# Side-chain swaps in a minibinder against RsfS

A tryptophan on a β-strand marks the binding site on the ribosomal silencing factor RsfS from a Terriglobia bacterium. Around it lie leucines, phenylalanines and acidic residues, bordered by a helical stretch with a pair of tyrosines and another tryptophan. The binder is a 67-residue miniprotein that meets this surface with two helices.

Target sequence: MSTPTWLVAVRAAESKKASDIKVLDLTGITSFADFFVICTGGNQRQIQAISDEVGLQLKQQAGELPISLEGYNQAEWILADYGDLLVHIFSTKAREYYDLERLWRSAKTVAIPAA

Starting binder: SEREELRELYDSLIEYIRELEAELEFGDDDEEDEEEKEIARIFLRFMMRMLPSVEKELAELEEEERQ

A model of the two together, with the target as the first chain:
Amino acid sequence: MSTPTWLVAVRAAESKKASDIKVLDLTGITSFADFFVICTGGNQRQIQAISDEVGLQLKQQAGELPISLEGYNQAEWILADYGDLLVHIFSTKAREYYDLERLWRSAKTVAIPAA
Amino acid sequence: SEREELRELYDSLIEYIRELEAELEFGDDDEEDEEEKEIARIFLRFMMRMLPSVEKELAELEEEERQ
Repeated sequence: MSTPTWLVAVRAAESKKASDIKVLDLTGITSFADFFVICTGGNQRQIQAISDEVGLQLKQQAGELPISLEGYNQAEWILADYGDLLVHIFSTKAREYYDLERLWRSAKTVAIPAA
Repeated sequence: SEREELRELYDSLIEYIRELEAELEFGDDDEEDEEEKEIARIFLRFMMRMLPSVEKELAELEEEERQ
């Protein structure tokens, strides 16, 4: 039994003080991906640090490397694509403006276990 | 239902794509708008990646209902 990759990403984001962490379960809706992890960083450096830590922990704990990583330098929205898991790291402004969660309003929110 | 949820997702994707395309085509060209346009391009690419999968799954469900 291994730790779910979405939980590895959540714990990594928590360790870098990400806020408003949400996990969406897409498996009952589409085959595009299994889970989204969505979170917020307070500034460019923190958003990049969250992305770096997510990548480190997924590699170390699950052997997962990203298929692609978009938006790293600007760090208003980093989209880290791990195939069945997509990790979205937003600034507050970008998260509110694009409202990605409206798109997936039918998806179940996964309860995050206490650490 | 699965079909209704997938149709809702498809409609939402189309709506987002249209909004992003308008932002990129008709937005102001100053420096602040260029940063917003770059974020919009990432979002558009993401929506465009999802669209074929959703279209295929929806077409398969509609075909099954006709059989």

The binder's second helix lays Ile39, Ile42, Phe43 and Phe46 against the strand tryptophan, target Trp77, while its Arg45 and Arg49 form salt bridges with target Glu70 and Asp81. The first helix runs along target residues Tyr98 to Ser106. Every structure here, and every gain, loss or lack of change, is computed rather than measured. All swaps are in the binder, and each variant is compared with the template, the best design up to that point.

## E38S/F43H

E38S/F43H gives a predicted loss. Binder position 38 only grazes target Gln74 with either side chain. Phe43, in the middle of the second helix, lies against target Trp77, Tyr98 and Leu100, whereas histidine no longer reaches the leucine. The binder also loses the Ile42 contact with Trp77 and the Glu8 salt bridge to target Arg105. A polar ring may suit this hydrophobic patch poorly, though the swaps are not separated.

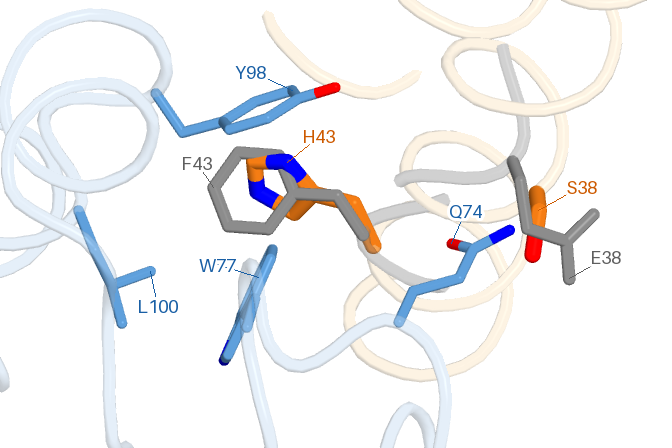
Binder swaps F43H and E38S beside target Gln74, Trp77, Tyr98 and Leu100, with old side chains in gray, new ones in orange and target residues in blue. Each close-up shows one of several predicted models, with close polar atoms joined by dashes; a bond that most other predictions lack is treated as absent in the text.

## E19M/E36G

With E19M/E36G, predicted binding is essentially unchanged, and the template stays. Binder position 19 has no lasting target contact before or after, and position 36 only brushes target Tyr98. Neither glutamate appears to contribute much.

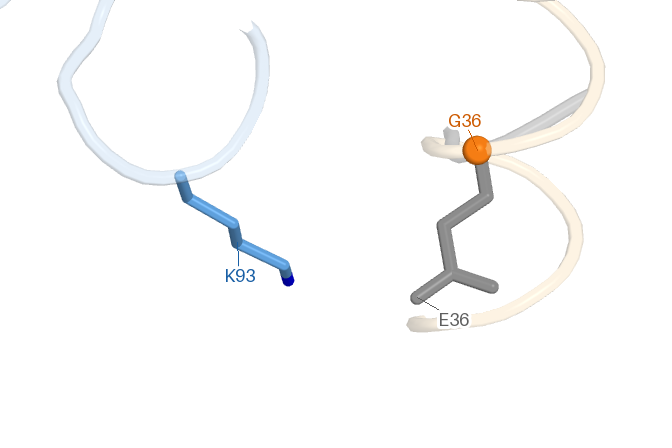
The binder's E36G swap with target Lys93.

## E8N/E57W

E8N/E57W scores below the template. Binder Glu8 had paired with target Arg105, and Glu57, late in the second helix, had touched target Thr30 and hydrogen-bonded to Ser31. Asparagine lacks the charge for the first role, and tryptophan is a bulky substitute in the second. The variant has no reliably placed complex, so these explanations remain conjecture.

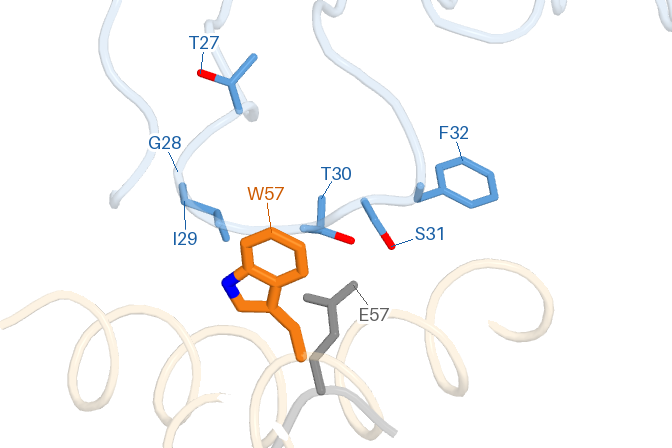
The binder's E57W swap beside the target loop from Thr27 to Phe32.

## Y16R

Y16R improves the modelled interface and becomes the template. On the first helix, Tyr16 had hydrogen-bonded to target Arg102 and the Tyr98 backbone and rested on Leu103. Arginine only skims target Tyr97 and Tyr98. Binder Phe46 also loses target Phe32, and binder Glu57 loses a hydrogen bond to target Ser31. The gain belongs to this swap alone, but the contacts do not explain it.

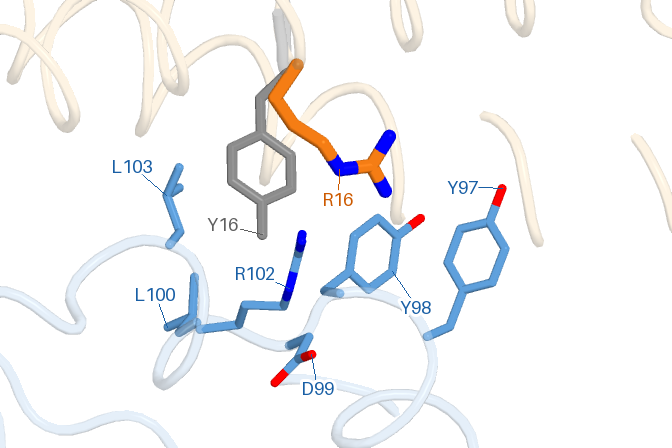
The binder's Y16R swap near target Tyr97, Tyr98, Arg102 and Leu103.

## I42V/V54S

A large predicted loss follows I42V/V54S. In the template, binder Ile42 sits on target Glu70, Trp77 and Leu79, while Val54 lies at the margin near target Thr30 and Trp104. Both swaps remove hydrophobic surface, which may matter, but the binder's placement becomes too uncertain to trace the loss to either.

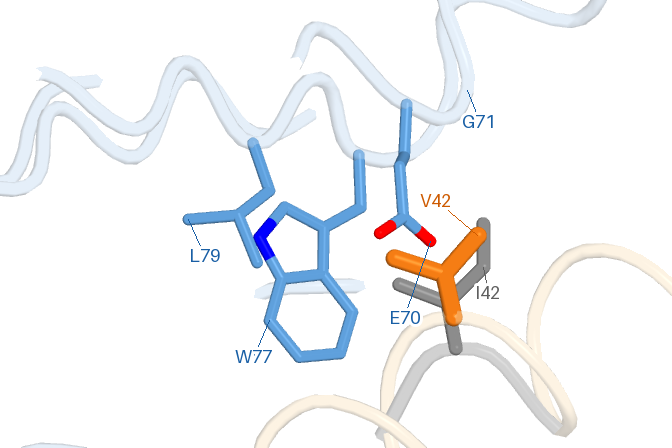
The binder's I42V swap with target Glu70, Gly71, Trp77 and Leu79.

## A40H/F43M

A40H/F43M is computed to be favorable, and both swaps are carried forward. Binder Ala40 offered only a backbone hydrogen bond to target Tyr98. Histidine keeps it, adds a side-chain hydrogen bond to the same residue and lies against both Tyr97 and Tyr98. Binder Met43 preserves the contacts with target Trp77, Tyr98 and Leu100, so a flexible nonpolar chain can stand in for the ring. Binder Phe46 also regains target Phe32. The histidine is a plausible source of the gain, though it is not tested alone.

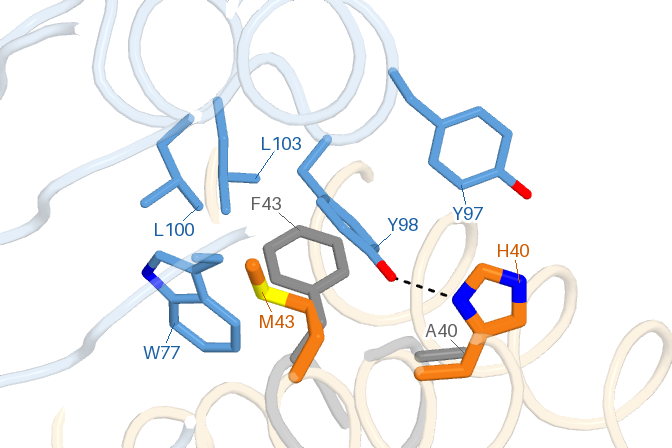
Binder swaps F43M and A40H among target Trp77, Tyr97, Tyr98, Leu100 and Leu103.

## E38H/I39N

The modelled interface deteriorates with E38H/I39N. Binder His38 touches and hydrogen-bonds to target Gln74, which glutamate had hardly reached. Next door, Asn39 keeps the isoleucine's contact with target Tyr98 but gives up Glu76. Placing an amide in a partly aromatic setting may cost more than the new hydrogen bond returns.

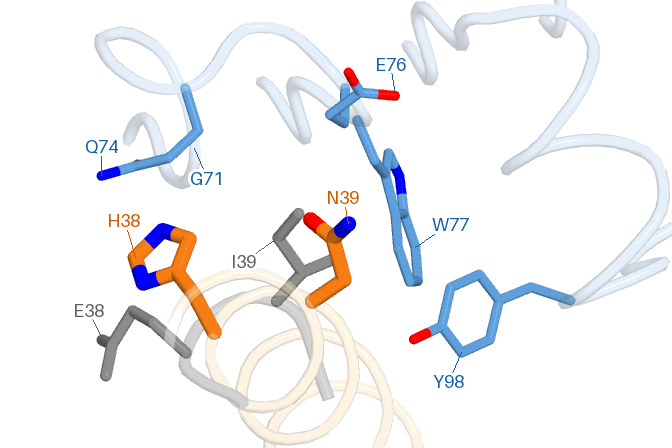
Binder swaps I39N and E38H near target Gln74, Glu76, Trp77 and Tyr98.

## L9I/I42K

L9I/I42K scores level with the template and is not kept. On the first helix, binder Ile9 holds target Trp104 but lets go of Leu103. Lys42 still lies on target Glu70 and Trp77, presumably through its aliphatic stem, and adds a hydrogen bond to the Trp77 backbone. Meanwhile binder Arg45 loses its salt bridge to Glu70, and binder Ser53 its hydrogen bonds to target Thr30 and the Phe32 backbone. These changes may cancel.

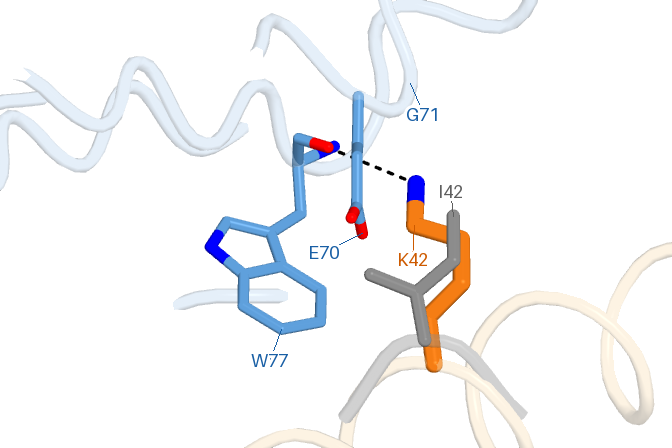
The binder's I42K swap with target Glu70, Gly71 and Trp77.

## L9M/F46M

Predicted binding is much weaker with L9M/F46M. Binder Phe46 fills a pocket lined by target Phe32, Phe36, Trp77, Leu79, Leu86, His88 and Leu100, and methionine loses both phenylalanines and Leu86. Binder Met9 keeps target Trp104 while exchanging Leu103 for Ile29. An underfilled pocket is the likelier cause, although position 9 may contribute.

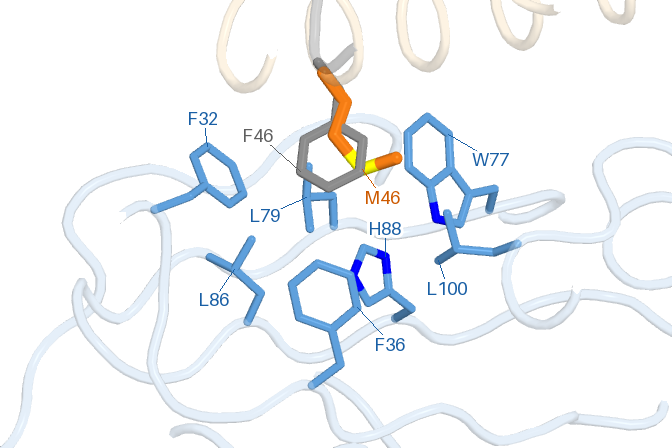
The binder's F46M swap amid target Phe32, Phe36, Trp77, Leu79, Leu86, His88 and Leu100.

## I39V/M50Y

I39V/M50Y brings a predicted gain and becomes the template. Binder Met50 had rested on target Phe32 and Trp104. Tyrosine keeps both, reaches Phe36 and hydrogen-bonds to Thr30 and Trp104, a good match for an aromatic recess with a polar rim. Binder Val39 trades target Glu76 for Gln74 and Trp77, retaining Tyr98. Binder Leu13 and Phe46 now meet Trp104 too, although Leu9 leaves target Leu103 and Phe46 leaves Leu100. Either swap could account for the gain.

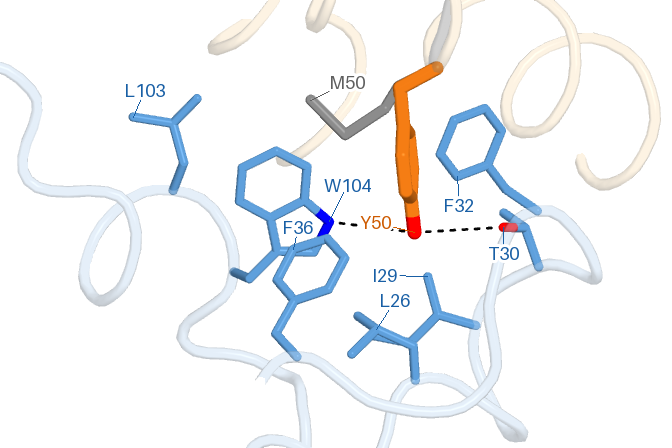
The binder's M50Y swap near target Thr30, Phe32, Phe36 and Trp104.

## E25A/E35K

E25A/E35K is computed to be neutral, so the template stands. Binder position 25 makes no persistent target contact, and position 35 only grazes target Gln74 with either charge. A new hydrogen bond from binder Glu38 to Gln74 brings no evident benefit.

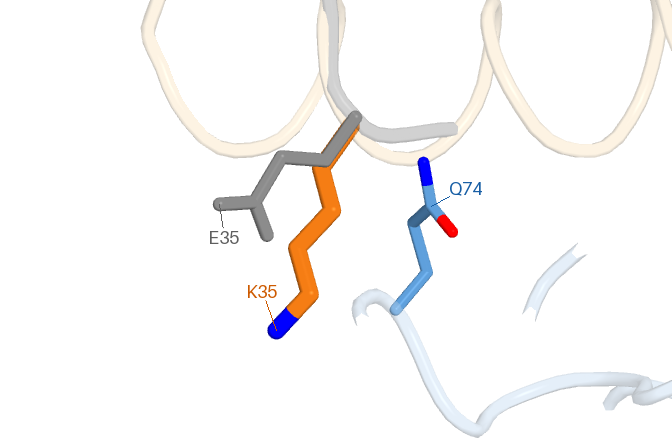
The binder's E35K swap beside target Gln74.

## L9I/E35K

L9I/E35K scores far below the template. Binder Leu9 had sat firmly on target Trp104, but isoleucine only brushes it, along with Ile29, Leu103 and Ser106. Lys35 has no stable partner. Binder Tyr50 and Ser53 lose their hydrogen bond and packing, respectively, with target Thr30. Since E35K was part of a neutral variant, suspicion falls on position 9.

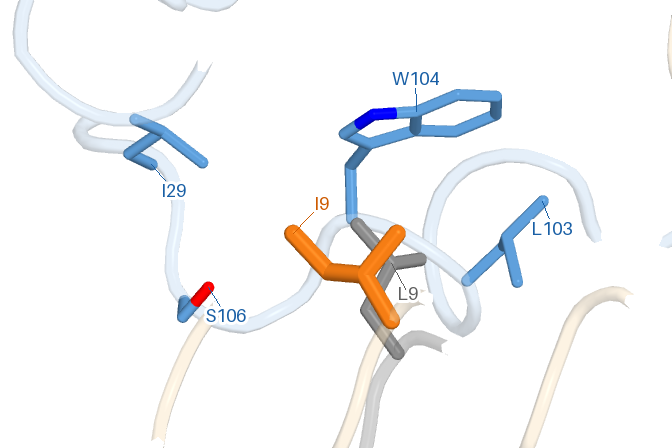
The binder's L9I swap with target Ile29, Leu103, Trp104 and Ser106.

## E2R/E38L

E2R/E38L is computed to be strongly unfavorable. Near the binder's N-terminus, Arg2 hydrogen-bonds to the backbone of target Gly28 and Ile29, a loop the glutamate scarcely touched. Leu38 remains marginal at target Gln74. In the center, binder Phe46 loses target Phe32, and binder Tyr50 loses its hydrogen bond to target Trp104. The new grip at the edge may shift the binder off these central contacts.

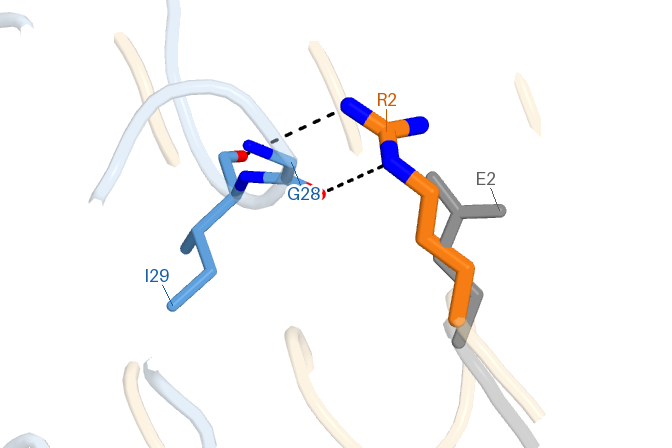
The binder's E2R swap beside target Gly28 and Ile29.

## L9I/Y50M

L9I/Y50M leaves predicted binding about where it was and is not adopted. Binder Met50 keeps target Phe32 and Trp104 but gives up Phe36 and the tyrosine's hydrogen bonds. Binder Phe46 returns from Trp104 to target Leu100, and binder Glu57 gains hydrogen bonds to the Thr30–Ser31 loop of the target. Ile9 here stays on Trp104, as it did in L9I/I42K, which also had Met50.

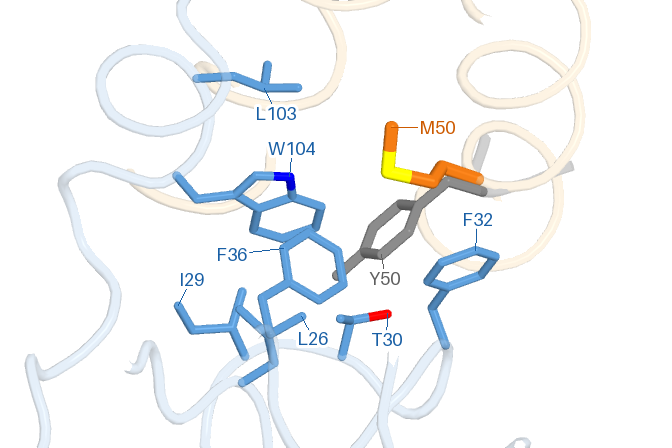
The binder's Y50M swap near target Thr30, Phe32, Phe36 and Trp104.

## L9I

L9I alone produces a large predicted loss. Binder Ile9 slips off target Trp104, as does Leu13, and binder Tyr50 again loses its hydrogen bond to target Thr30. This swap is thus enough to explain the L9I/E35K result. Isoleucine is tolerated in the variants with Met50 but not those with Tyr50, suggesting that the bulkier tyrosine leaves less room for a β-branched side chain to settle against Trp104.

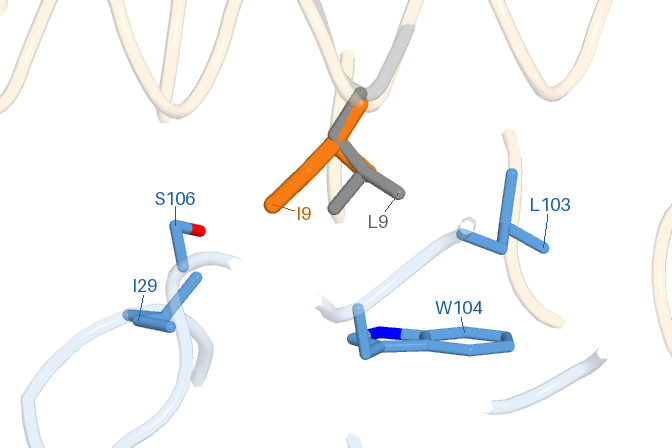
The binder's L9I swap among target Ile29, Leu103, Trp104 and Ser106.

## E35K

On its own, E35K makes no appreciable difference to the modelled interface, and the template is retained. Lysine, like glutamate, only skims target Gln74, consistent with a peripheral position indifferent to this charge reversal.

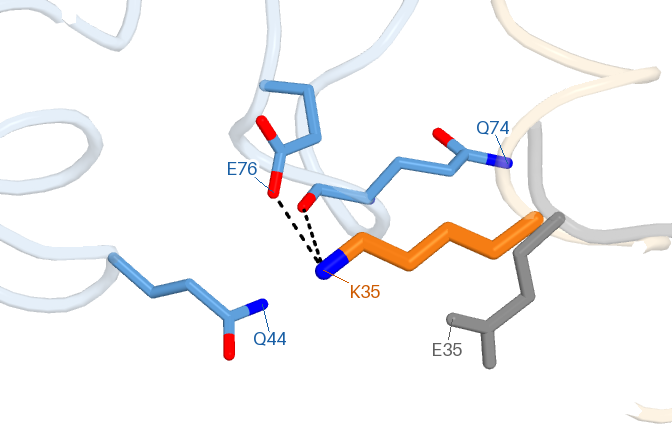
The binder's E35K swap with target Gln44, Gln74 and Glu76.

## E23Y/V39Y

With E23Y/V39Y, the modelled interface deteriorates sharply. Binder position 23 loses its faint touch on target Tyr97. Tyr39 keeps the valine's contacts with target Gln74, Trp77 and Tyr98 and adds hydrogen bonds to the backbone of Gly71, Ala75 and Glu76. Farther along the helix, however, binder Phe46 loses target Phe32, and binder Tyr50 its hydrogen bonds to target Thr30 and Trp104. The larger ring may lever the helix out of register, though E23Y is not excluded.

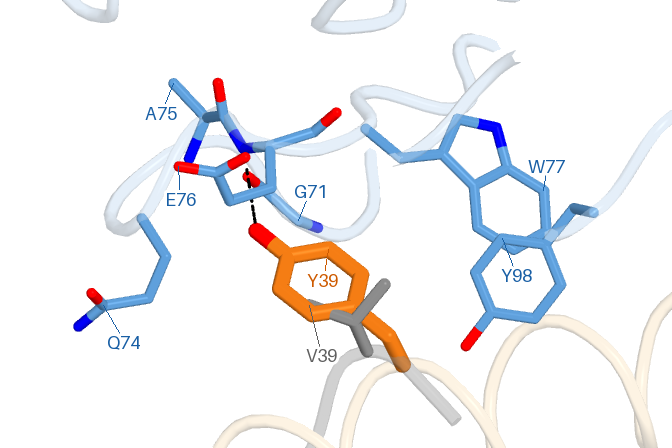
The binder's V39Y swap with target Gly71, Gln74, Ala75, Glu76, Trp77 and Tyr98.

## The resulting design

The best design carries Y16R/I39V/A40H/F43M/M50Y. It scores far above the starting binder, and its interface is modelled with confidence. In this model, binder Arg16 hydrogen-bonds to the backbone of target Tyr97.

Final binder: SEREELRELYDSLIERIRELEAELEFGDDDEEDEEEKEVHRIMLRFMMRYLPSVEKELAELEEEERQ

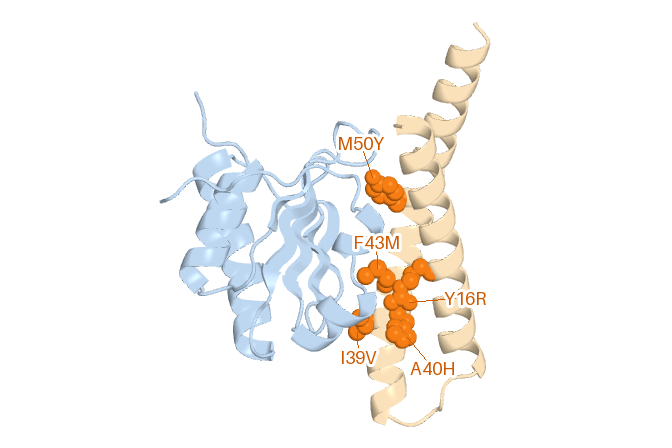
The final complex, with the target in pale blue, the binder in pale orange and side chains that differ from the start as orange spheres.

## What RsfS asks of a binder

The predictions favor an interface centered on the binder's second helix, with phenylalanine at 46 filling the pocket between target Phe32, Phe36 and Trp77. Around it they favor a compact nonpolar residue at 39, methionine at 43 reaching target Leu100, and a side chain at 42 long enough to cover Trp77, such as isoleucine. Histidine at 40 suits target Tyr97 and Tyr98, and tyrosine at 50 suits Thr30 and Trp104, although methionine also serves there when paired with Ile9. Most of these preferences are inferred from paired swaps.

The evidence is more direct on the first helix, where the predictions prefer arginine to tyrosine at 16 and, alongside Tyr50, leucine to isoleucine at 9. Binder Glu8, Arg45 and Arg49 complement target Arg105, Glu70 and Asp81 at the rim, while positions 19, 25, 35 and 36 appear tolerant. The predictions argue against histidine at 43, asparagine or tyrosine at 39 and a smaller residue at 46, and against new peripheral hydrogen bonds that come at the expense of the contacts made by Phe46 and Tyr50.